The target is a heavy metal transporter from Bacteroidota, possibly a single domain of it. Its binding site lies mainly along the largely hydrophobic face of a helix near the C-terminus.

Target sequence: MKTIQVENLKCGGCANTIKKALLSFEGINAVEINVDSSEVIIDTDNEQLLSDVKKKLSSLGYPEIGENNTVLKKAKSYVSCAVGRI

Starting minibinder, 94 residues: HLSKKERKRIAMKIVHRRIVNVLRKEMGEEAKDFVEHLANAIWKALDQLEEKSIINPEDRLIDLAREMARKFKAGDDDGFMDVLKEFMDVLLAQ

This is the structural model for those sequences.
């Protein structure tokens, strides 16, 4: 089991989206989401998939804590929210 | 004689280019997607203004763009977000 701690993981709806996206990967046996601890927990025998999984999480808006450019994803979300109020 | 719409669009292009060129130059390649996202937001905000008002935020926004880039390059994520929030406040308060 491998654990990835992510940002922006807020609620059960987010958890379902992540589960669905990650279970589509061949080689992932199970996915568990802990919203309270912001953790994505993956059961896989193929650790090389973890890089692809992290990229997918980032593209969905859930970058791993400590990744490069995580502030830029937060910034993009803030700009979108602010402009949406025009 | 240029129409009212044509004068406004010219003013928008000039102000938009000046601000966005600072962001492109200062933020670097790794921030390219964010810079273009912000550039679109700036254009939309300027489009809400009357022609005479378009230049009003330019100097402050350029100063904030430079400060934002400095915070980003220094790895000061909280400072970067604080400056971005001020940038958006200035942009949208017009």
């Amino acid at each position: 089991m491998k654990t990835i701690q992510v940002e922006n993981l807020k609620c059960g709806g987010c958890a379902n989206t992540i589960k669905k996206a990650l279970l589509s990967f061949e080689g992932i046996n199970a996915v568990e989401i802990n919203v309270d601890s912001s953790e994505v927990i993956i059961d896989t025998d193929n650790e090389q998939l973890l890089s692809d999984v992290k990229k997918k999480l980032s593209s969905l808006g859930y970058p791993e804590i400590g990744e490069n450019n995580t502030v830029l994803k937060k910034a993009k979300s803030y700009v979108s929210c602010a402009v949406g109020r025009i | 004689h240029l129409s009212k719409k044509e004068r406004k669009r010219i003013a928008m292009k000039i102000v938009h280019r000046r601000i966005v060129n600072v962001l492109r130059k200062e933020m670097g390649e790794e921030a390219k997607d964010f810079v273009e996202h912000l550039a679109n937001a700036i254009w939309k905000a300027l489009d809400q203004l009357e022609e005479k008002s378009i230049i009003n935020p330019e100097d402050r926004l350029i100063d904030l763009a430079r400060e934002m880039a400095r915070k980003f390059k220094a790895g000061d994520d909280d400072g970067f977000m604080d400056v971005l929030k001020e940038f958006m406040d200035v942009l949208l308060a017009q």

The site runs from target V71 and L72, through A75, K76, Y78, V79 and S80, to A82, V83 and the loop residue I86. Binder helices 2 and 4 supply most of the contacts. All structures here are modelled, and all effects on binding are computed from them rather than measured. Each design mutates the parent, meaning the best binder so far.

## Design 1: F72->I and K85->W

Binder F72, in helix 3, rests against target V71 and L72, while K85, in helix 4, lies against target Y78. The pair of mutations is predicted to weaken binding and is dropped. W85 still meets Y78, but I72 only grazes its partners, and binder M81 loses target K74. The shorter reach of isoleucine may be the cost, though the two mutations are not separated.

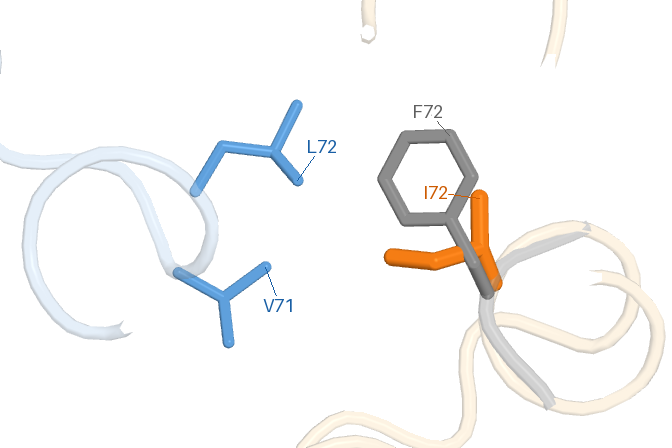
F72->I near target V71 and L72, with the old binder laid onto the new pose (old side chain gray, new one orange, target residues blue). Throughout, dashed lines are the polar contacts of just the one model drawn; the discussion ignores those that don't recur across predictions.

## Design 2: A31->T and F80->D

Binder A31, in a loop, touches target L72, and F80, in helix 4, covers target V71, L72 and A75. This design is predicted to bind far worse, so the parent stays. No reliable pose emerges. A likely cause is the carboxylate replacing a ring on a nonpolar patch, where nothing repays its lost hydration, but T31 may contribute.

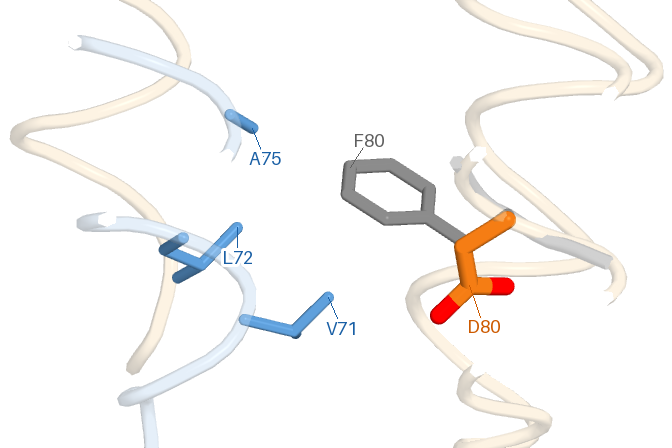
F80->D beside target V71, L72 and A75, with the variant laid onto the parent's pose.

## Design 3: E58->A and A74->K

Both positions are in binder helix 3, and neither makes a consistent contact with the target. Predicted binding is essentially unchanged, and the mutations are not kept. The new side chains also stay off the interface, which probably explains why the shift in charge matters so little.

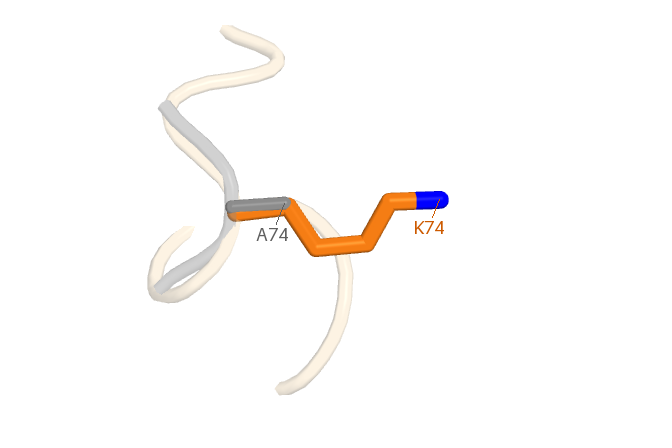
A74->K, with the old binder laid onto the new pose and no target residue near enough to draw.

## Design 4: D77->E and M88->L

In binder helix 4, D77 touches target V71, and M88 touches target Y78 and V79. Together the mutations are computed to be favorable, and this design becomes the parent. E77 keeps V71, while L88 holds both old partners and adds target A82. Binder H37 gains target L60, although binder A41, F72 and L84 loosen from target V83, V71 and Y78, respectively. Branched, less flexible leucine plausibly fits this patch better than methionine.

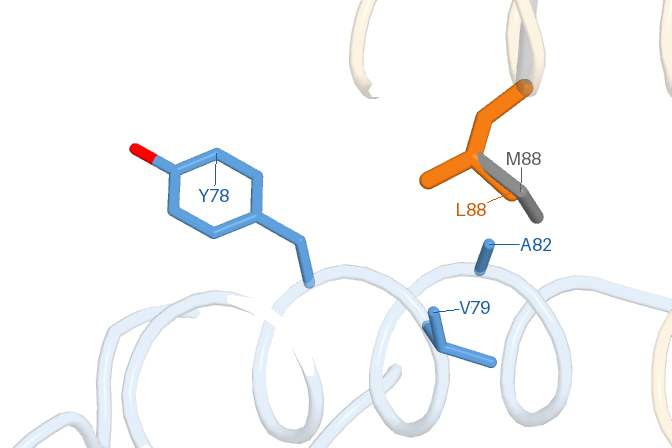
M88->L among target Y78, V79 and A82, with the old binder laid onto the new pose.

## Design 5: A41->G and F80->W

Binder A41, in helix 2, now just brushes target V79 and V83, and F80 sits on target V71, L72 and A75. The change is predicted to strengthen binding, and both mutations carry forward. W80 contacts the same residues, G41 skims V83, and binder A31 eases off L72. The larger indole may cover the patch more fully, while glycine may let the helices settle closer.

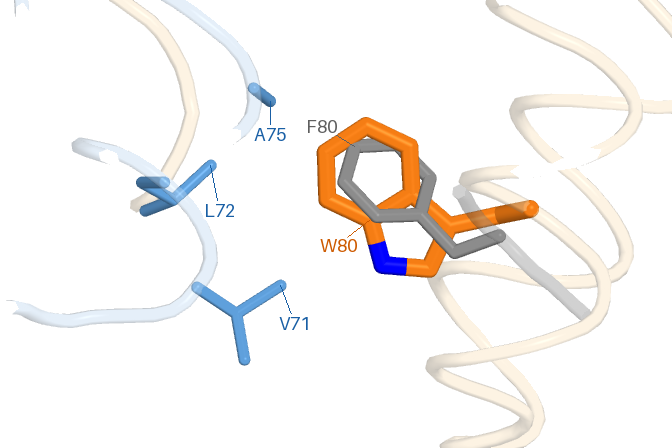
F80->W against target V71, L72 and A75.

## Design 6: G41->I and E77->F

Binder G41 lies at the edge of contact with target V83, and E77 touches target V71. The result is computed to be strongly unfavorable and is discarded. Without a dependable pose, the cause is uncertain. A bulky, β-branched residue at position 41 may collide with the target helix, though F77 cannot be ruled out.

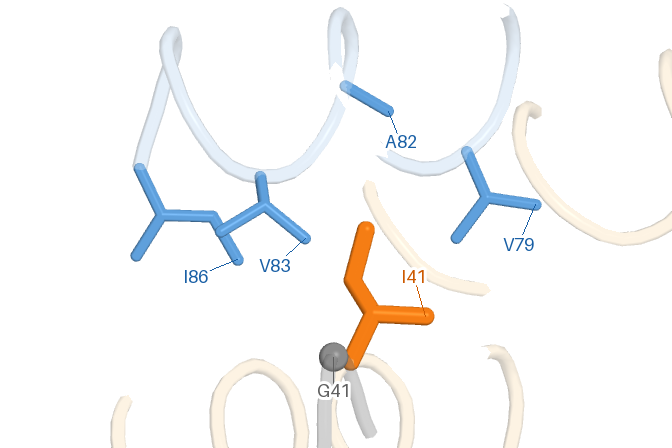
G41->I with target V79, A82, V83 and I86.

## Design 7: A45->I and E77->D

Binder A45, in helix 2, hardly reaches target I86. E77, next to target V71, returns to its starting identity. The design is predicted to bind better and takes over as parent. I45 packs against I86, and D77 keeps V71. Binder K44 gains target V83, binder L84 trades target V79 for Y78, and binder L92 releases I86. The added hydrophobic reach at position 45 seems the likelier source of the gain.

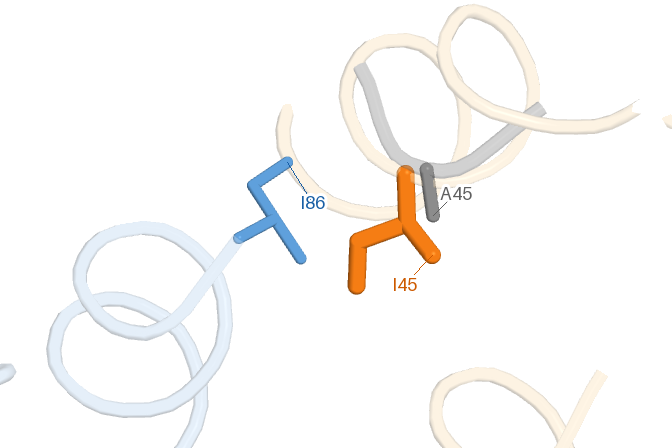
A45->I next to target I86.

## Design 8: I45->A and L88->M

Two starting residues return, replacing binder I45, on target I86, and binder L88, on target Y78, V79 and A82. Binding is predicted to weaken, so the parent stands. A45 nearly loses I86, and M88 keeps only Y78. Binder L84 and L92 regain contacts, while binder M81 sheds some. This supports the value of I45 and L88 as a pair, without apportioning it.

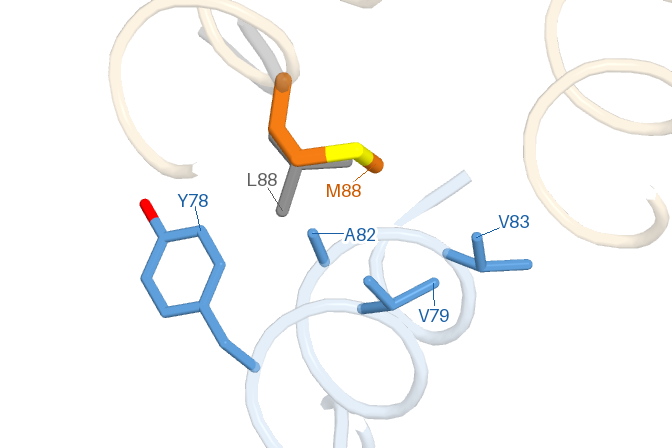
L88->M with target Y78, V79, A82 and V83.

## Design 9: K44->L and W80->I

Binder K44, in helix 2, leans on target V83, and W80 spans target V71, L72 and A75. These mutations are computed to be unfavorable and are left behind. L44 retains V83, but I80 reaches only V71, and binder L84, L88 and L92 lose contacts farther along helix 4, though L84 picks up target V79. Isoleucine is probably too small to stand in for the broad ring.

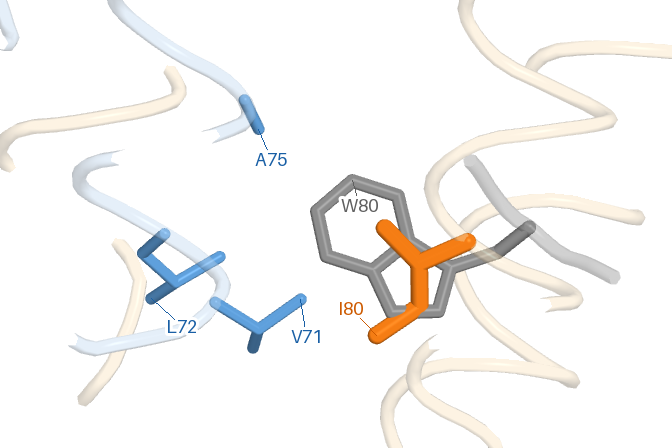
W80->I facing target V71, L72 and A75.

## Design 10: K44->I and K85->W

The two binder lysines contact target V83 and Y78, respectively. Replacing them leaves predicted binding about level, and the parent is retained. Each new residue keeps the same partner. Binder D33 gains a salt bridge to target K76, while binder I45 loses target I86. The aliphatic part of lysine may already provide what packing these positions offer.

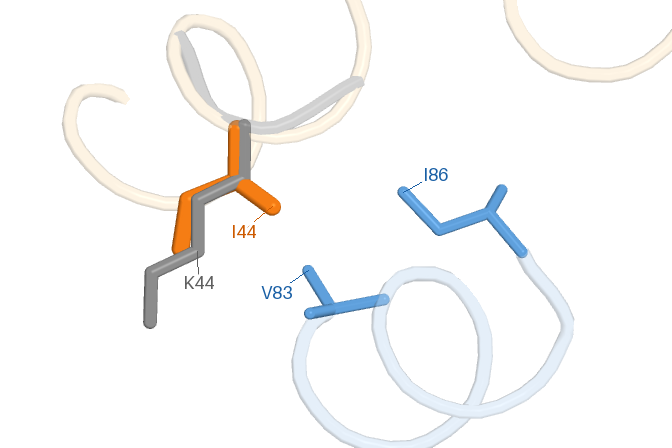
K44->I near target V83 and I86.

## Design 11: K44->M and L88->V

Binder K44 meets target V83, and L88 nestles among target Y78, V79 and A82. The computed effect is neutral, and neither mutation is adopted. M44 keeps V83, but V88 touches only Y78. Binder M81 and L92 also lose contacts, while binder L84 gains V79. The thinner packing does not explain the unchanged result.

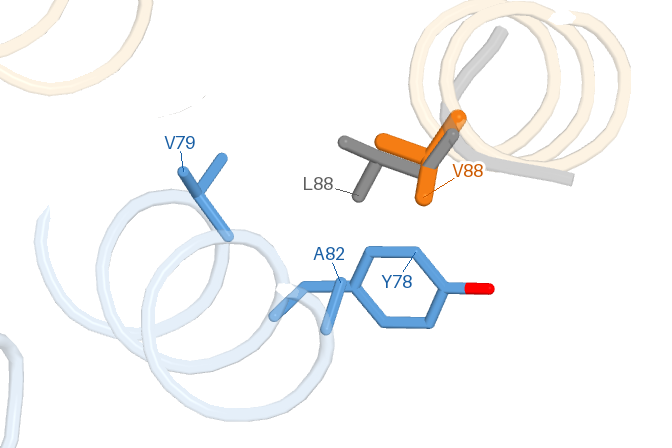
L88->V beside target Y78, V79 and A82.

## Design 12: A31->F and L38->S

Binder A31 grazes target L72, and L38, in helix 2, presses on target V79. This pair is predicted to weaken binding sharply and is rejected. F31 now contacts L72, but binder W80 loses it, and S38 scarcely reaches V79. New contacts appear elsewhere, with target K76 and A82. Serine probably leaves a polar gap in the hydrophobic center, and F31 may compete with W80.

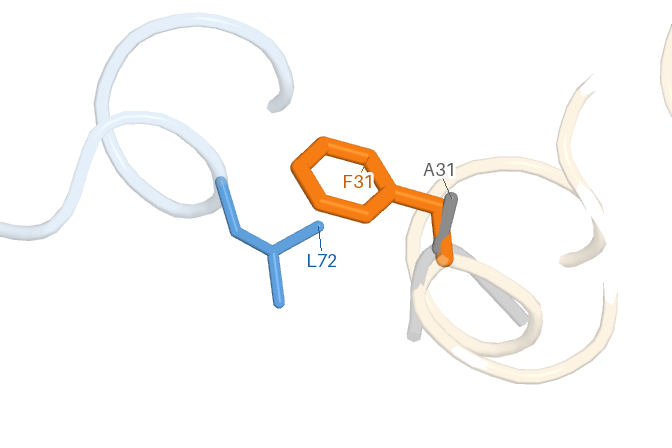
A31->F next to target L72.

## Design 13: L84->Y and K85->R

In binder helix 4, L84 contacts target A75 and Y78, and K85 also touches Y78. The design is predicted to bind worse and is set aside. Both positions keep their partners and add hydrogen bonds, Y84 to the A75 backbone and R85 to Y78, but binder L88 loses target A82. The new bonds may not repay the burial of a larger, more polar group at position 84.

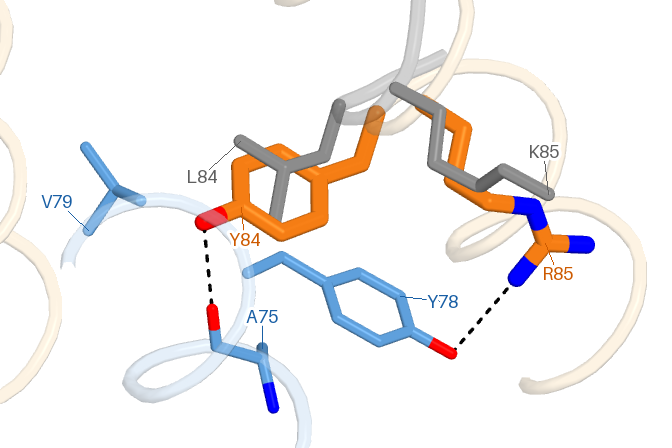
L84->Y and K85->R with target A75, Y78 and V79.

## Design 14: G41->A and S53->E

Binder G41 lightly brushes target V79 and V83, whereas S53, in helix 3, has no stable target contact. The combination is computed to be unfavorable, leaving the parent in place. Contacts at both positions look as before, but binder K44 loses V83, and binder L84 shifts from target Y78 to V79. Even a methyl group at position 41 may nudge the helices apart, although an indirect effect of E53 remains possible.

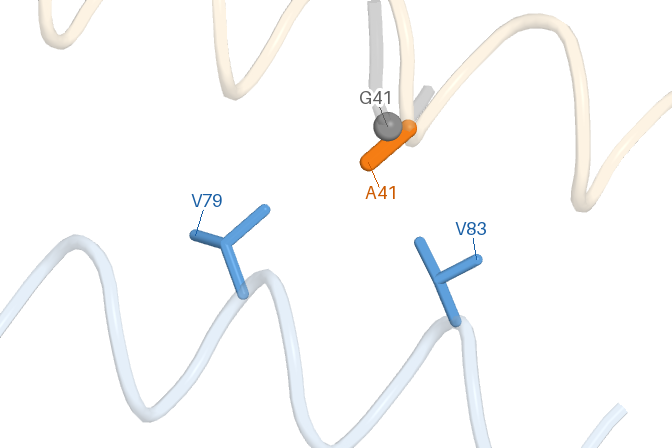
G41->A opposite target V79 and V83.

## Design 15: H37->D and D77->I

Binder H37, in helix 2, contacts target L60, K76 and V79, and hydrogen bonds to target S80 and the K76 backbone. Binder D77 touches target V71. The mutations are predicted to weaken binding greatly and are not kept. D37 forms a salt bridge with K76 but gives up L60, V79 and both of histidine's hydrogen bonds, while I77 stays on V71. The ion pair appears a poor substitute for that network.

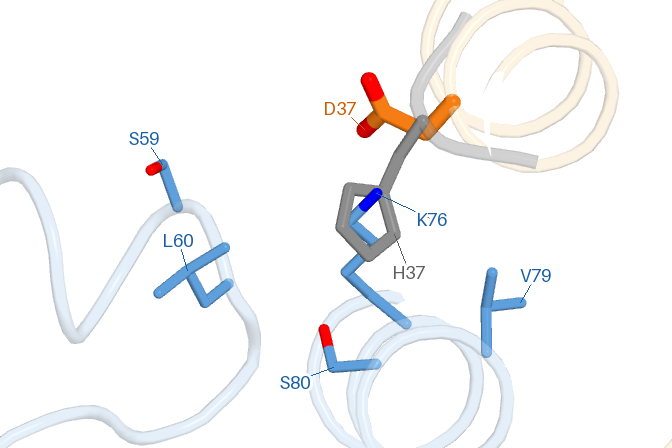
H37->D among target S59, L60, K76, V79 and S80.

## Design 16: D33->Y and H37->Y

Binder D33, in helix 2, has only marginal contact with target K76, while H37 packs and hydrogen bonds among target L60, K76, V79 and S80. The design is predicted to bind worse than the parent, which stays. Y33 makes no lasting contact. Y37 preserves the packing and the S80 bond but lacks the bond to the K76 backbone, which may account for the loss. Target V79 also exchanges binder L88 for binder F34.

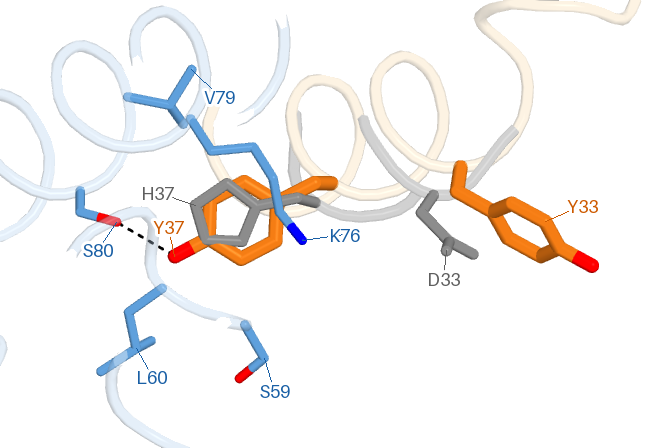
H37->Y and D33->Y with target S59, L60, K76, V79 and S80.

## Design 17: F34->I and L38->W

Binder F34, in helix 2, lies across target L72, A75 and K76, and L38 meets target V79. The exchange is computed to be highly unfavorable and is dropped. Both new residues keep the old partners, and binder H37 loses V79 while other contacts form, so contacts alone explain little. Tryptophan may crowd H37, and isoleucine may fill the phenyl ring's space poorly.

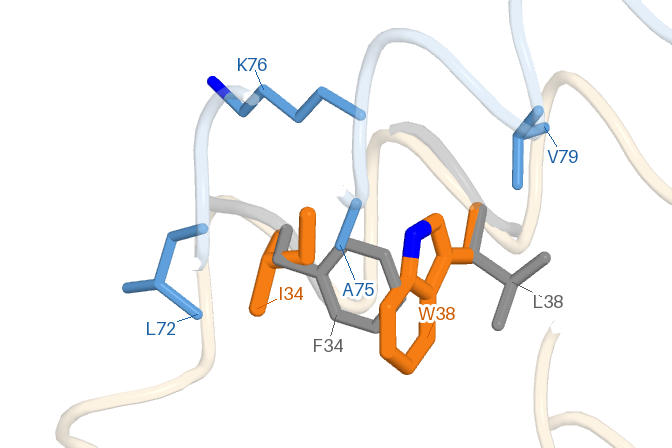
F34->I and L38->W against target L72, A75, K76 and V79.

## Design 18: F34->Q and L92->Y

Binder F34 covers target L72, A75 and K76, and L92, late in helix 4, touches target A82. This design is predicted to bind much worse and is not carried forward. It cannot be placed on the target with confidence. A polar amide in place of the ring plausibly removes a hydrophobic anchor, though Y92 may share the blame.

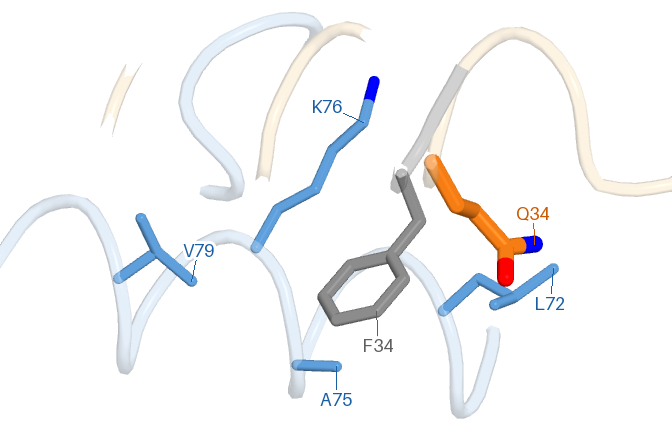
F34->Q near target L72, A75, K76 and V79, with the variant laid onto the parent's pose.

## Design 19: F34->D and F72->A

Binder F34 rests on target L72, A75 and K76, while binder F72 only skims L72. Removing both rings is predicted to weaken binding severely, and the parent holds. Again there is no trustworthy pose. Burying a charge at position 34 is probably costly, and A72 may also loosen the binder's own packing.

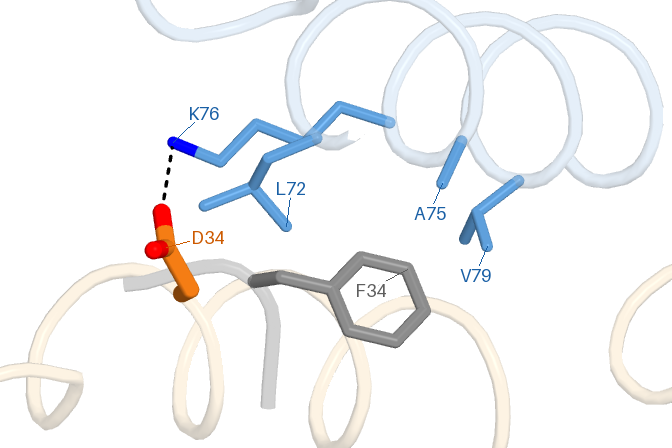
F34->D with target L72, A75, K76 and V79.

## The final design

The best design overall is design 7, which differs from the start by A41->G, A45->I, F80->W and M88->L, with position 77 back at aspartate. It is predicted to bind far better than the starting minibinder, and its interface is modelled with confidence.

Final sequence: HLSKKERKRIAMKIVHRRIVNVLRKEMGEEAKDFVEHLANGIWKILDQLEEKSIINPEDRLIDLAREMARKFKAGDDDGWMDVLKEFLDVLLAQ

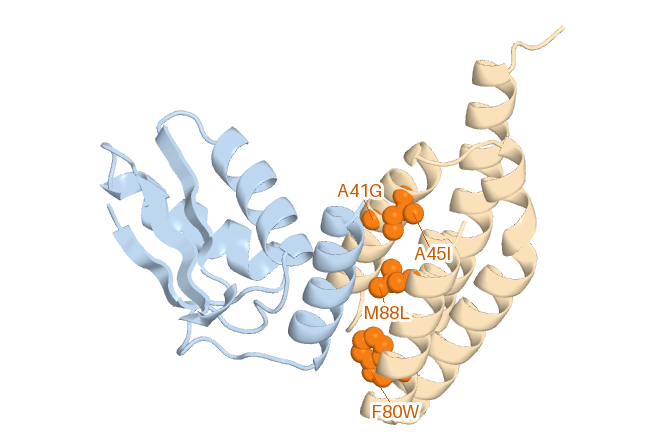
The final complex, with the target pale blue, the binder pale orange and the side chains that differ from the start as orange spheres.

## What this target wants

The predictions favor two binder helices that enclose the target helix in closely fitted hydrophobic side chains. Around target V71, L72 and A75, they favor aromatic rings, with F at binder position 34 and W at 80. Around target Y78, V79 and A82, they favor leucines at binder positions 38, 84 and 88, although valine at 88 is tolerated alongside M44. Binder I45 extends the packing to target I86, and position 41 appears best left as glycine.

The favored polar anchor is binder H37, which combines packing with hydrogen bonds to target S80 and the K76 backbone. Binder positions 44 and 85 accept some hydrophobic replacements for lysine without predicted gain.

Because the mutations come in pairs, these assignments to single positions are inferences. The predictions argue against polar, charged or smaller residues at binder positions 34 and 80, large size changes at 38, added bulk at 41 or 84, and trading a good fit for an extra hydrogen bond or salt bridge.